The nanobody covers a mixed patch of its target, formed by neighboring strands and the loops beside them. Acidic and basic side chains alternate there with small hydrophobic areas and exposed backbone. The target is aminomethyltransferase, the T protein of the glycine cleavage system, from a Solirubrobacterales bacterium; the sequence may be only one domain of it. The enzyme takes part in the breakdown of glycine.

Target sequence: MRAARAAGPAERLVPFVITGGGIARAGDPVVGGGEVTSGTHSPSLGVGIGMAYLPAGTARVGNRFEIDVRGRIRTAEVRTKPLYVRPEQPLA

Starting nanobody sequence: EVQLVESGGGLVQAGGSLRLFCAASGFTVSSHYIAWLRQAPGKRREWVALIRPDGDTVYADSVKDRFTISRDNAKNTVSLQMNSLKPEDTAIYFCARWSTDEPPLWGQGTQVTVSS

Folding the sequences together gives this model.
């Protein structure tokens, strides 16, 4: 595991999706505070997903945030579990 | 030609205020992410403030409630109002346009020095 940042009183660890394409990696900064702790592509969702520490005031489900992926902005959105635990069932 | 030019830097006493300006040419600031970053000697460049295309803003915790990023679409400028300045705010301040598909466009930077 990359150097994980312990959650302080002002930060929460949240799952996220990337809404505009791309993949974030552990250690990528969150604009305004926080950082990505894991990132991968979700074949079932068709987008990048991951976990990040965010300032607690911005850690609401549905909240938008930006990740600095080595000089490129990627827009992410806070989601709920079980985002990355199980494959989504397709609608039949 | 596409460029950003910063201005407004200088020397100021701790507790004072300063306003930085970022003038854009060749593109419209309201269509892009525009940010202020800063770099102190011997340190990494860090995010200070961001204004999104929709006008929403994001601040680093260290400057929240003291700095305000704002956009003037008529003048095609972005500014950073810096209040309650501290010696640790001393840095070169850069205006930047950020995108999803291209490297950032940087201004030349403007020095802010806060003396105790």
């Amino acid at each position: 595991m990359r150097a994980a940042r312990a959650a302080g009183p002002a930060e929460r660890l949240v799952p996220f999706v990337i809404t505009g394409g791309g993949i974030a990696r552990a250690g990528d900064p969150v604009v305004g505070g926080g950082e990505v702790t894991s990132g991968t592509h979700s074949p079932s969702l068709g987008v990048g997903i991951g976990m990040a520490y965010l300032p607690a005031g911005t850690a609401r489900v549905g909240n938008r945030f930006e990740i600095d992926v080595r000089g490129r902005i990627r827009t992410a959105e806070v989601r709920t579990k079980p985002l990355y635990v199980r494959p989504e069932q397709p609608l039949a | 030609e596409v460029q950003l030019v910063e201005s407004g830097g200088g020397l100021v006493q701790a507790g004072g205020s300063l306003r930085l300006f970022c003038a854009a040419s060749g593109f419209t600031v309201s269509s892009h992410y525009i940010a202020w970053l800063r770099q102190a000697p011997g340190k990494r460049r860090e995010w200070v403030a961001l204004i999104r295309p929709d006008g929403d803003t994001v601040y680093a915790d260290s400057v929240k409630d003291r700095f305000t990023i704002s956009r003037d679409n008529a003048k095609n400028t972005v500014s950073l109002q810096m209040n309650s300045l501290k010696p640790e705010d001393t840095a070169i301040y850069f205006c930047a346009r950020w995108s999803t598909d291209e490297p950032p466009l940087w201004g030349q930077g403007t020095q802010v020095t806060v003396s105790s």

In the starting complex, Y33 of CDR1 packed on target residues E66 and I73 and hydrogen-bonded to T75. From the framework, W47 lay against V31 and D68. In CDR2, L50 packed on V31 and E66, V58 covered V31, R52 formed a salt bridge with E66, and D54 formed one with R64. CDR3 supplied the rest: W98 packed on D68, G71 and I73, the backbones of S99 and T100 hydrogen-bonded to I73 and R74, and P103 and P104 rested on R72 and G71. Both the complexes and the binding effects described here were computed by models, not measured. Each variant was built on the template, meaning the best design up to that point.

The first variant carried two mutations, D to Y at position 56 and S to D at position 99. D56, in CDR2, made only slight contact with target R64, while S99, in CDR3, held I73 through a backbone-to-backbone hydrogen bond. With D56Y and S99D, the binder is expected to bind much less tightly. The model did not settle on a reliable placement for the complex, so the new contacts are unknown. One possible reason is that Y56 gave up a negative charge near R64, but the two mutations cannot be separated. The starting design remained the template.

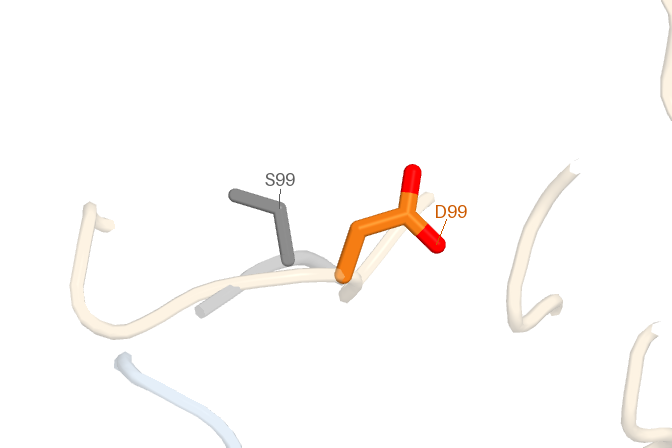
Close-up of S99D, with the old side chain in gray and the new one in orange; no target residue, which would be blue, is close enough to be drawn. Throughout, dashed lines are the polar contacts of just the one model drawn; the description keeps to bonds found in a majority of the models.

The next variant combined R to S at position 52 with S to R at position 99. R52 packed on target R64 and E66, formed a salt bridge with E66 and hydrogen-bonded to the backbone of R64, though its charge also sat near the like charge of R64. S99 again contributed its backbone bond to I73. Scored by prediction, R52S with S99R gave this verdict: a large loss. No dependable interface emerged from the model. Serine is short and uncharged, so it probably could not replace the salt bridge to E66, although S99R may have done harm as well. The template was unchanged.

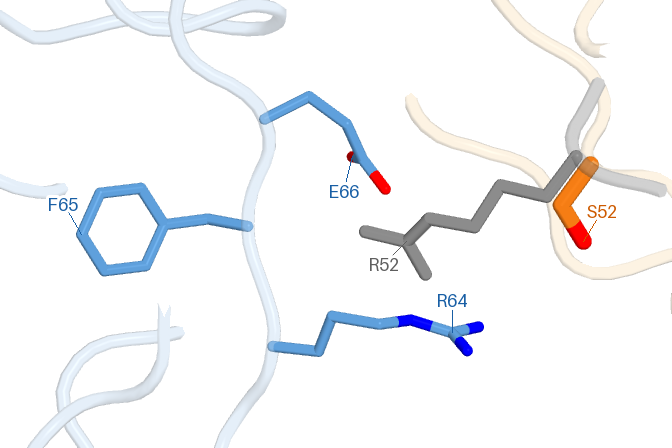
Close-up of R52S, laid onto the earlier design's pose, with target residues R64, F65 and E66.

Two CDR3 mutations followed, W to Y at position 98 and E to T at position 102. W98 packed on target D68, G71 and I73, while E102 only grazed G71 and R72. The binder with W98Y and E102T is predicted to outbind the running best. Y98 kept its packing on G71 and I73, and T102 stayed at the margin as E102 had. Tyrosine is smaller than tryptophan but still aromatic, which may suit this surface; how much each mutation contributed is unresolved. Both were carried into the template.

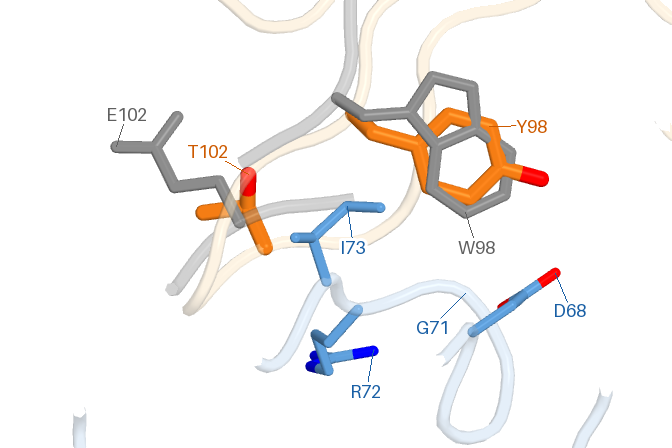
Close-up of W98Y and E102T, with target residues D68, G71, R72 and I73.

The following variant made three mutations, Y to H at position 59, T to R at position 102 and P to A at position 104. Y59 lightly touched target G32, T102 lay at the edge of G71 and R72, and P104 packed on G71. With all three in place, the binder is expected to bind more tightly. A104 still packed on G71 and now shared a backbone-to-backbone hydrogen bond with it, and Y98 also reached R72. H59 and R102 touched little. On the other side of the interface, R52 lost its packing on R64, and D54 and D56 lost their salt bridges to that residue. The new contacts around G71 and R72 may have outweighed those losses, but no single mutation can be credited. All three entered the template.

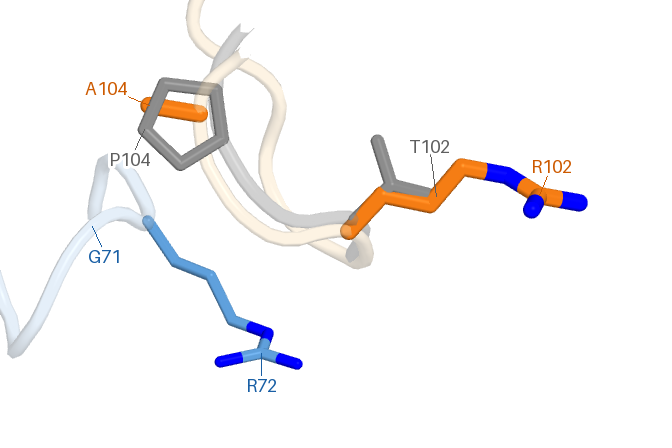
Close-up of P104A and T102R, with target residues G71 and R72.

Next came D to S at position 56 and Y to F at position 98. In the new template D56 had no steady contact with the target, whereas Y98 hydrogen-bonded to D68 and packed on D68, G71, R72 and I73. Predicted verdict for D56S with Y98F: neutral. S56 brushed R64, and F98 kept its packing on G71 and I73 but not the hydrogen bond. Phenylalanine lacks tyrosine's hydroxyl group, so the aromatic ring probably matters more here than that bond. Neither mutation was kept.

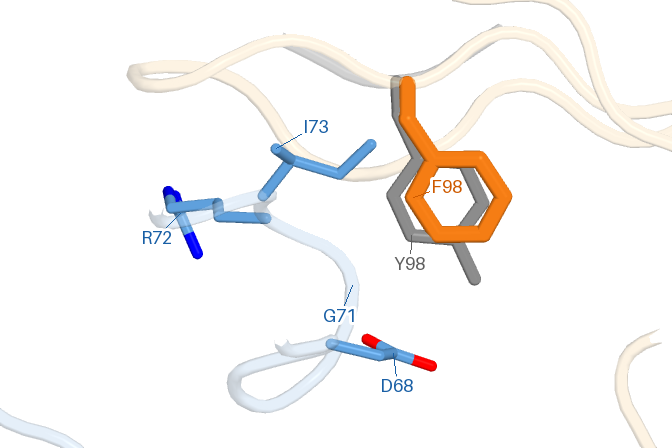
Close-up of Y98F, with target residues D68, G71, R72 and I73.

Another variant paired R to F at position 52 with T to V at position 100. R52 packed on target E66 and formed a salt bridge with it, and the backbone of T100 hydrogen-bonded to R74. The binder with R52F and T100V is predicted to underperform the running best by a wide margin. The modelled complex was too uncertain to supply contacts. Phenylalanine carries no charge to pair with E66, which probably counted against it, though T100V may share the blame. The template stayed as it was.

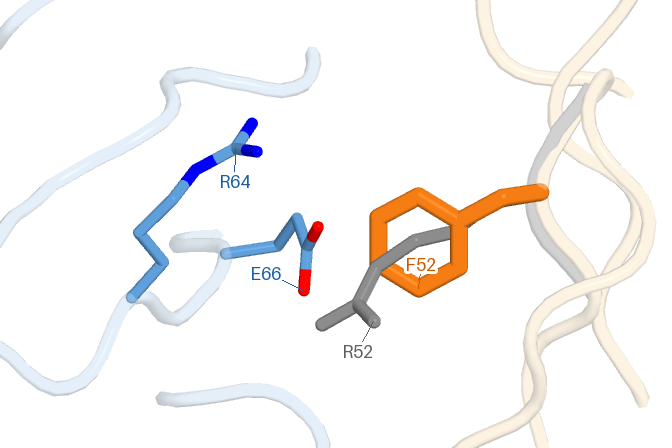
Close-up of R52F, laid onto the earlier design's pose, with target residues R64 and E66.

At the CDR3 tip, R to K at position 102 was joined by P to E at position 103. R102 had only fleeting contact with target G71 and R72, and P103 packed on R72. With R102K and P103E, the binder is expected to bind about as tightly as the template. K102 remained peripheral, E103 touched G71 and R72 only lightly, and D54 regained its salt bridge with R64. That distant salt bridge may have offset the lost proline packing. With no predicted advantage, the variant was set aside.

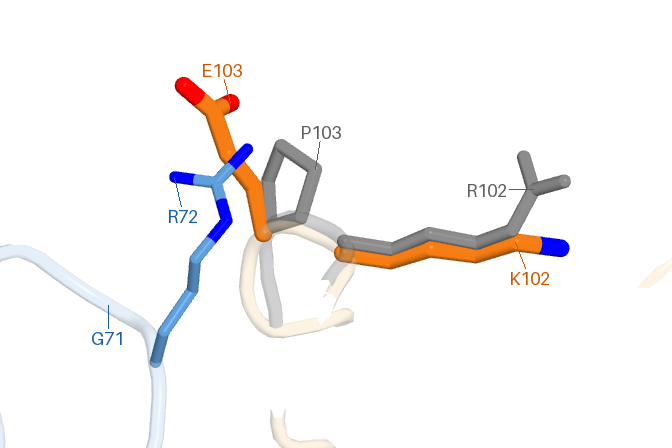
Close-up of P103E and R102K, with target residues G71 and R72.

The next pair was L to F at position 50 and Y to I at position 98. L50 packed on target V31 and E66, while Y98 bonded to D68 and packed across D68, G71, R72 and I73. Scored by prediction, L50F with Y98I returned a clear verdict: a large loss. The complex could not be placed with confidence. Isoleucine is hydrophobic but has neither an aromatic ring nor a hydroxyl group, a likely handicap at position 98, although L50F could also have contributed. Both original residues stayed.

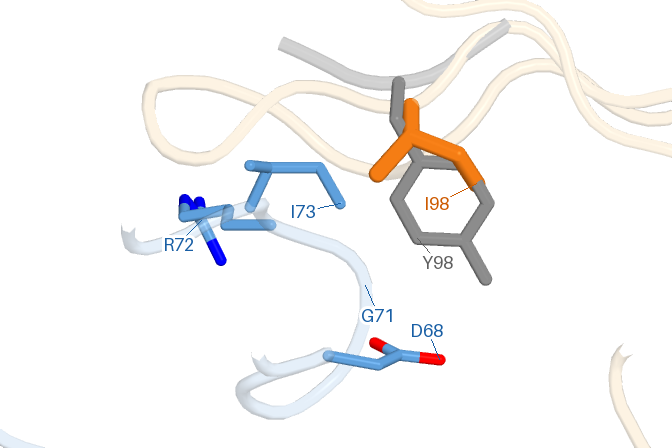
Close-up of Y98I, laid onto the earlier design's pose, with target residues D68, G71, R72 and I73.

Attention then moved to CDR1 and CDR2, with Y to H at position 33 and L to Y at position 50. Y33 packed on target E66 and I73, and L50 on V31 and E66. The binder with Y33H and L50Y is predicted to fall far short of the running best. H33 kept the packing of Y33, and Y50 kept that of L50 while adding a hydrogen bond to E66, but V58 lost its packing on V31. The bulkier, more polar Y50 may have disturbed the hydrophobic contact around V31, and the added bond evidently did not compensate. The template did not change.

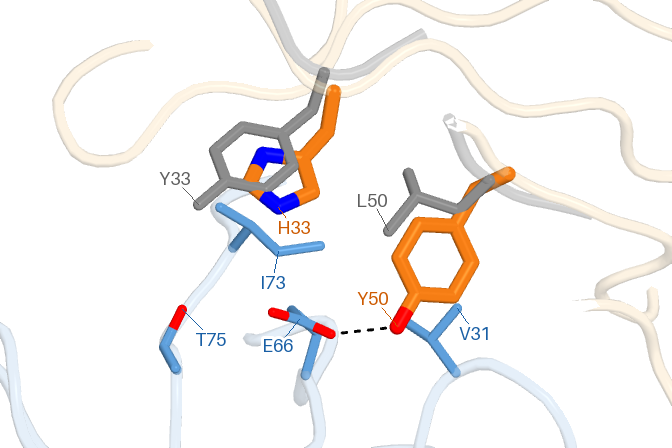
Close-up of L50Y and Y33H, with target residues V31, E66, I73 and T75.

Y to F at position 98 was then tested again, this time with R to K at position 102. Y98 held D68 by a hydrogen bond and packed on D68, G71, R72 and I73; R102 stayed at the edge near G71 and R72. With Y98F and R102K, the binder is expected to bind about as tightly as before. F98 again packed on G71 and I73 without the bond to D68, and K102 was as peripheral as R102. The result fits the earlier Y98F variant, in which keeping the aromatic ring also appeared sufficient. Neither mutation was adopted.

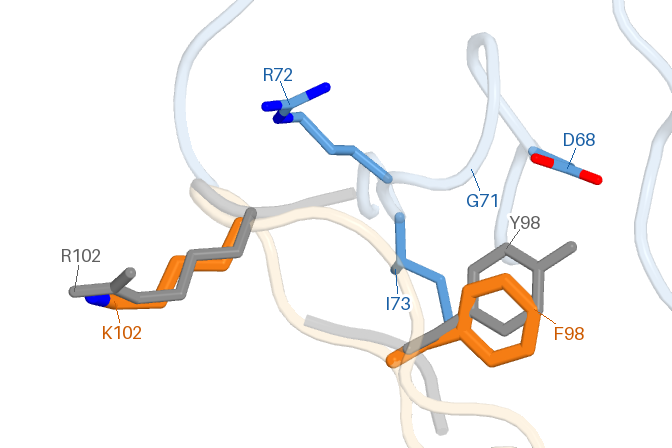
Close-up of Y98F and R102K, with target residues D68, G71, R72 and I73.

The same two positions were next given acidic residues, Y to E at position 98 and R to E at position 102. The contacts at stake were Y98's bond to target D68 and its packing on D68, G71, R72 and I73, along with R102's slight touch on G71 and R72. Predicted verdict for Y98E with R102E: a large loss. No trustworthy set of contacts came out of the model. E98 would bring a negative charge toward D68, itself negative, and would remove the aromatic ring, so repulsion is a plausible cause. The double mutation was dropped.

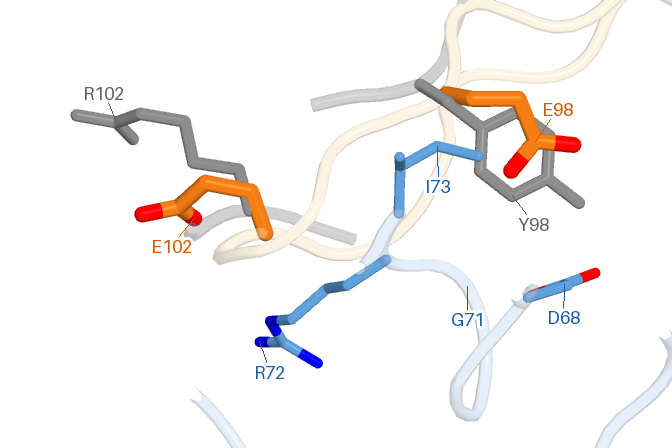
Close-up of Y98E and R102E, laid onto the earlier design's pose, with target residues D68, G71, R72 and I73.

Larger aromatic residues came next, with L to F at position 50 and A to F at position 104. L50 packed on target V31 and E66, and A104 packed on G71 and shared a backbone hydrogen bond with it. The binder with L50F and A104F is predicted to do much worse than the running best. F50 extended its packing to I73, and F104 still touched G71 but lost the backbone bond. W47 gained packing on G32 and lost its hydrogen bond to D68, while Y98 and P103 no longer packed on R72. The added bulk probably shifted the interface, giving up several contacts for a few new ones. The template was retained.

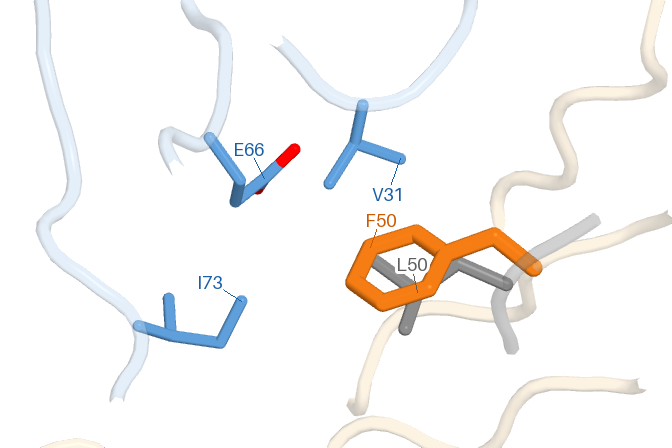
Close-up of L50F, with target residues V31, E66 and I73.

A further CDR3 variant combined S to W at position 99 with T to L at position 100. Both original residues worked through their backbones, S99 bonding to the backbone of target I73 and T100 to R74. With S99W and T100L, the binder is expected to bind much less tightly. The model gave no firm placement, so the fate of those two bonds is unknown. Two larger side chains side by side may not have fitted where the backbone runs close to the target. S99 and T100 remained.

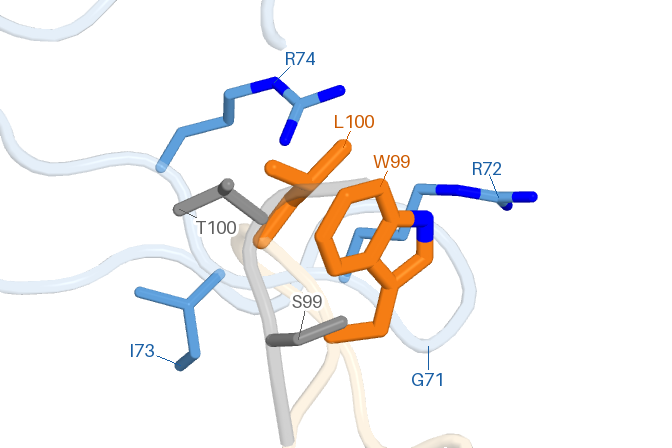
Close-up of T100L and S99W, laid onto the earlier design's pose, with target residues G71, R72, I73 and R74.

Y to I at position 98 returned, now beside P to L at position 103. Y98 offered its hydrogen bond to target D68 and broad packing from D68 to I73, and P103 packed on R72. Scored by prediction, Y98I with P103L received this verdict: a large loss. The contacts could not be resolved. This was the second variant with isoleucine at position 98 to fare badly, which supports a need for an aromatic residue there, though each time a second mutation was present. The template stood.

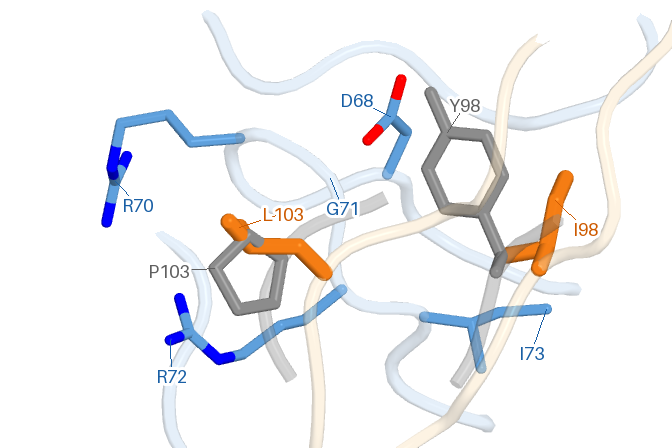
Close-up of Y98I and P103L, with target residues D68, R70, G71, R72 and I73.

Three CDR3 mutations were then combined: Y to E at position 98, T to P at position 100 and A to I at position 104. Y98 contacted target D68, G71, R72 and I73, T100 bonded to R74 through its backbone, and A104 packed on G71 and bonded to its backbone. The binder with this triple mutation is predicted to underperform the running best by a large margin. The interface was again left unsettled. A negative charge near D68 is one likely problem, but the three effects cannot be told apart. None of the mutations was kept.

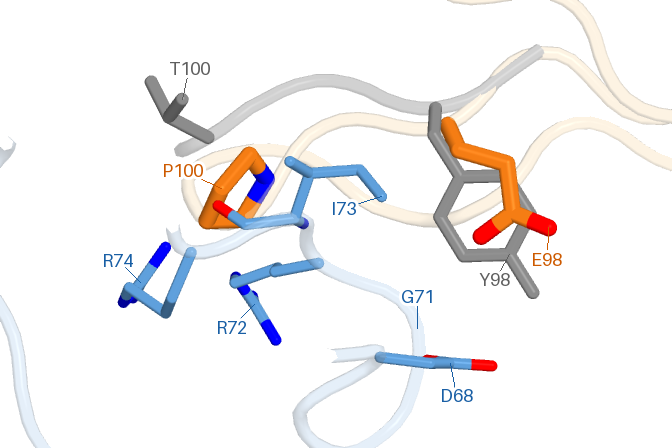
Close-up of Y98E and T100P, laid onto the earlier design's pose, with target residues D68, G71, R72, I73 and R74.

In CDR2, R to K at position 52 was paired with D to S at position 56. R52 packed on target E66 and formed a salt bridge with it, while D56 had no steady contact. With R52K and D56S, the binder is expected to bind more tightly. K52 kept both the packing and the salt bridge, and S56 was as detached as D56. Lysine preserves the positive charge that E66 pairs with, which explains why the mutation was tolerated, but the contacts do not show where the improvement came from. Both mutations joined the template.

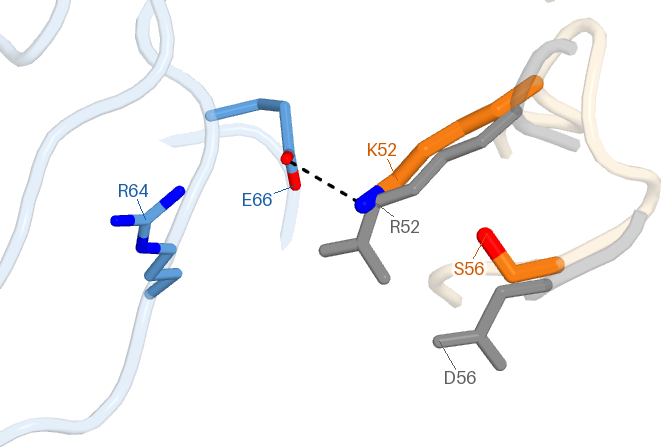
Close-up of R52K and D56S, with target residues R64 and E66.

The updated template was then given S to Y at position 99 and A to G at position 104. S99 and A104 each formed a backbone-to-backbone hydrogen bond, with target I73 and G71 respectively, and A104 also packed on G71. Predicted verdict for S99Y with A104G: a large loss. Both backbone bonds survived, and the only listed contact to disappear was the packing on G71. Glycine has no side chain to supply that packing, and the bulk of Y99 may also have been unwelcome, yet the modelled contacts seem too little changed to explain so large a drop. The template was left alone.

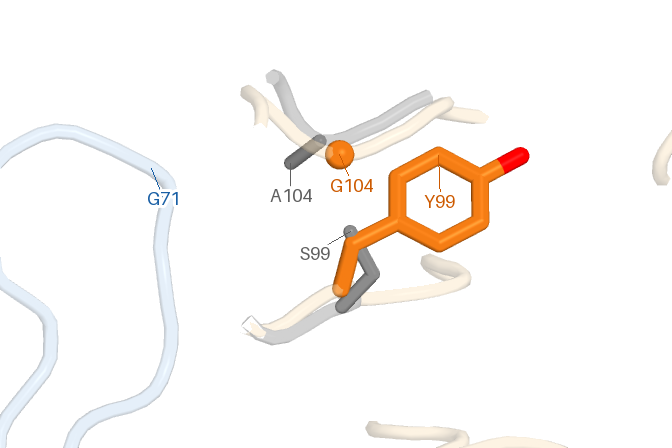
Close-up of S99Y and A104G, with target residue G71.

The last variant made P to T at position 103 and A to I at position 104. P103 packed on target R72, and A104 combined packing on G71 with its backbone bond. The binder with P103T and A104I is predicted to fall well below the running best. The model could not define the complex reliably. Isoleucine is much bulkier than alanine and may crowd the contact with G71, though P103T cannot be excluded as a cause. The template therefore stood as the final design.

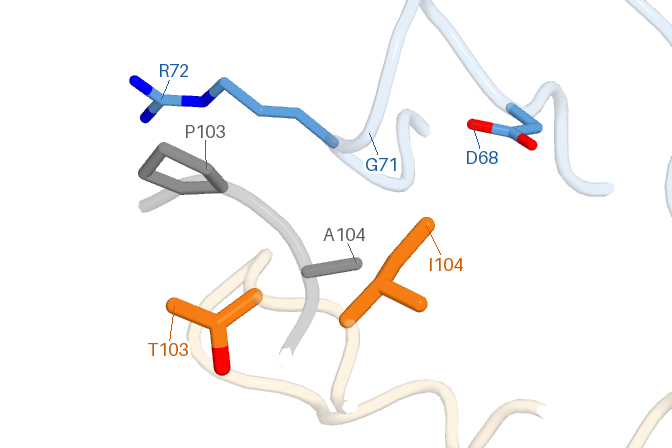
Close-up of A104I and P103T, with target residues D68, G71 and R72.

The best design overall was thus the template with R52K and D56S. Relative to the start it carried R52K, D56S, Y59H, W98Y, E102R and P104A, and it was predicted to bind far more tightly.

Final nanobody sequence: EVQLVESGGGLVQAGGSLRLFCAASGFTVSSHYIAWLRQAPGKRREWVALIKPDGSTVHADSVKDRFTISRDNAKNTVSLQMNSLKPEDTAIYFCARYSTDRPALWGQGTQVTVSS

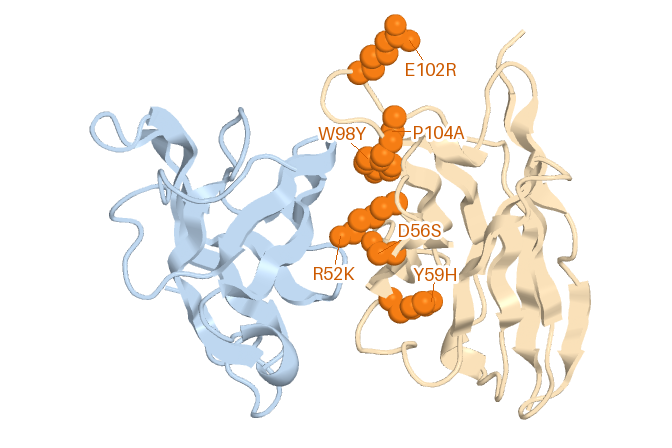
The whole final complex, with the target in pale blue, the binder in pale orange and the side chains that differ from the start shown as orange spheres.

The predictions favor a binder that meets this target with a few well-matched side chains and a closely fitted CDR3 backbone. Position 98 appears to need an aromatic residue facing D68, G71, R72 and I73: tyrosine served well, phenylalanine was about equal in two variants, and isoleucine and glutamate accompanied large losses. Position 52 calls for a positive charge to pair with E66, since arginine and lysine both worked while serine and phenylalanine appeared only in failed combinations. Position 50 favors leucine against V31 and E66; phenylalanine and tyrosine did poorly there, always alongside another mutation.

At positions 99 and 100 the contacts with I73 and R74 come from the backbone, and the small original residues S99 and T100 are the safest choice, as every variant that replaced them lost heavily. Position 104 favors alanine, small enough to sit against G71 while keeping its backbone bond; glycine, phenylalanine and isoleucine all came with losses. Y33 is best kept on similar, though thinner, evidence. Positions 56 and 102 touch the target little and accept some change, although glutamate at 102 occurred in one failed pair. P103 packs on R72, yet glutamate there was tolerated in one combination. What the predictions advise against is negative charge near D68, loss of the positive partner for E66, and added bulk where the CDR3 backbone meets the target.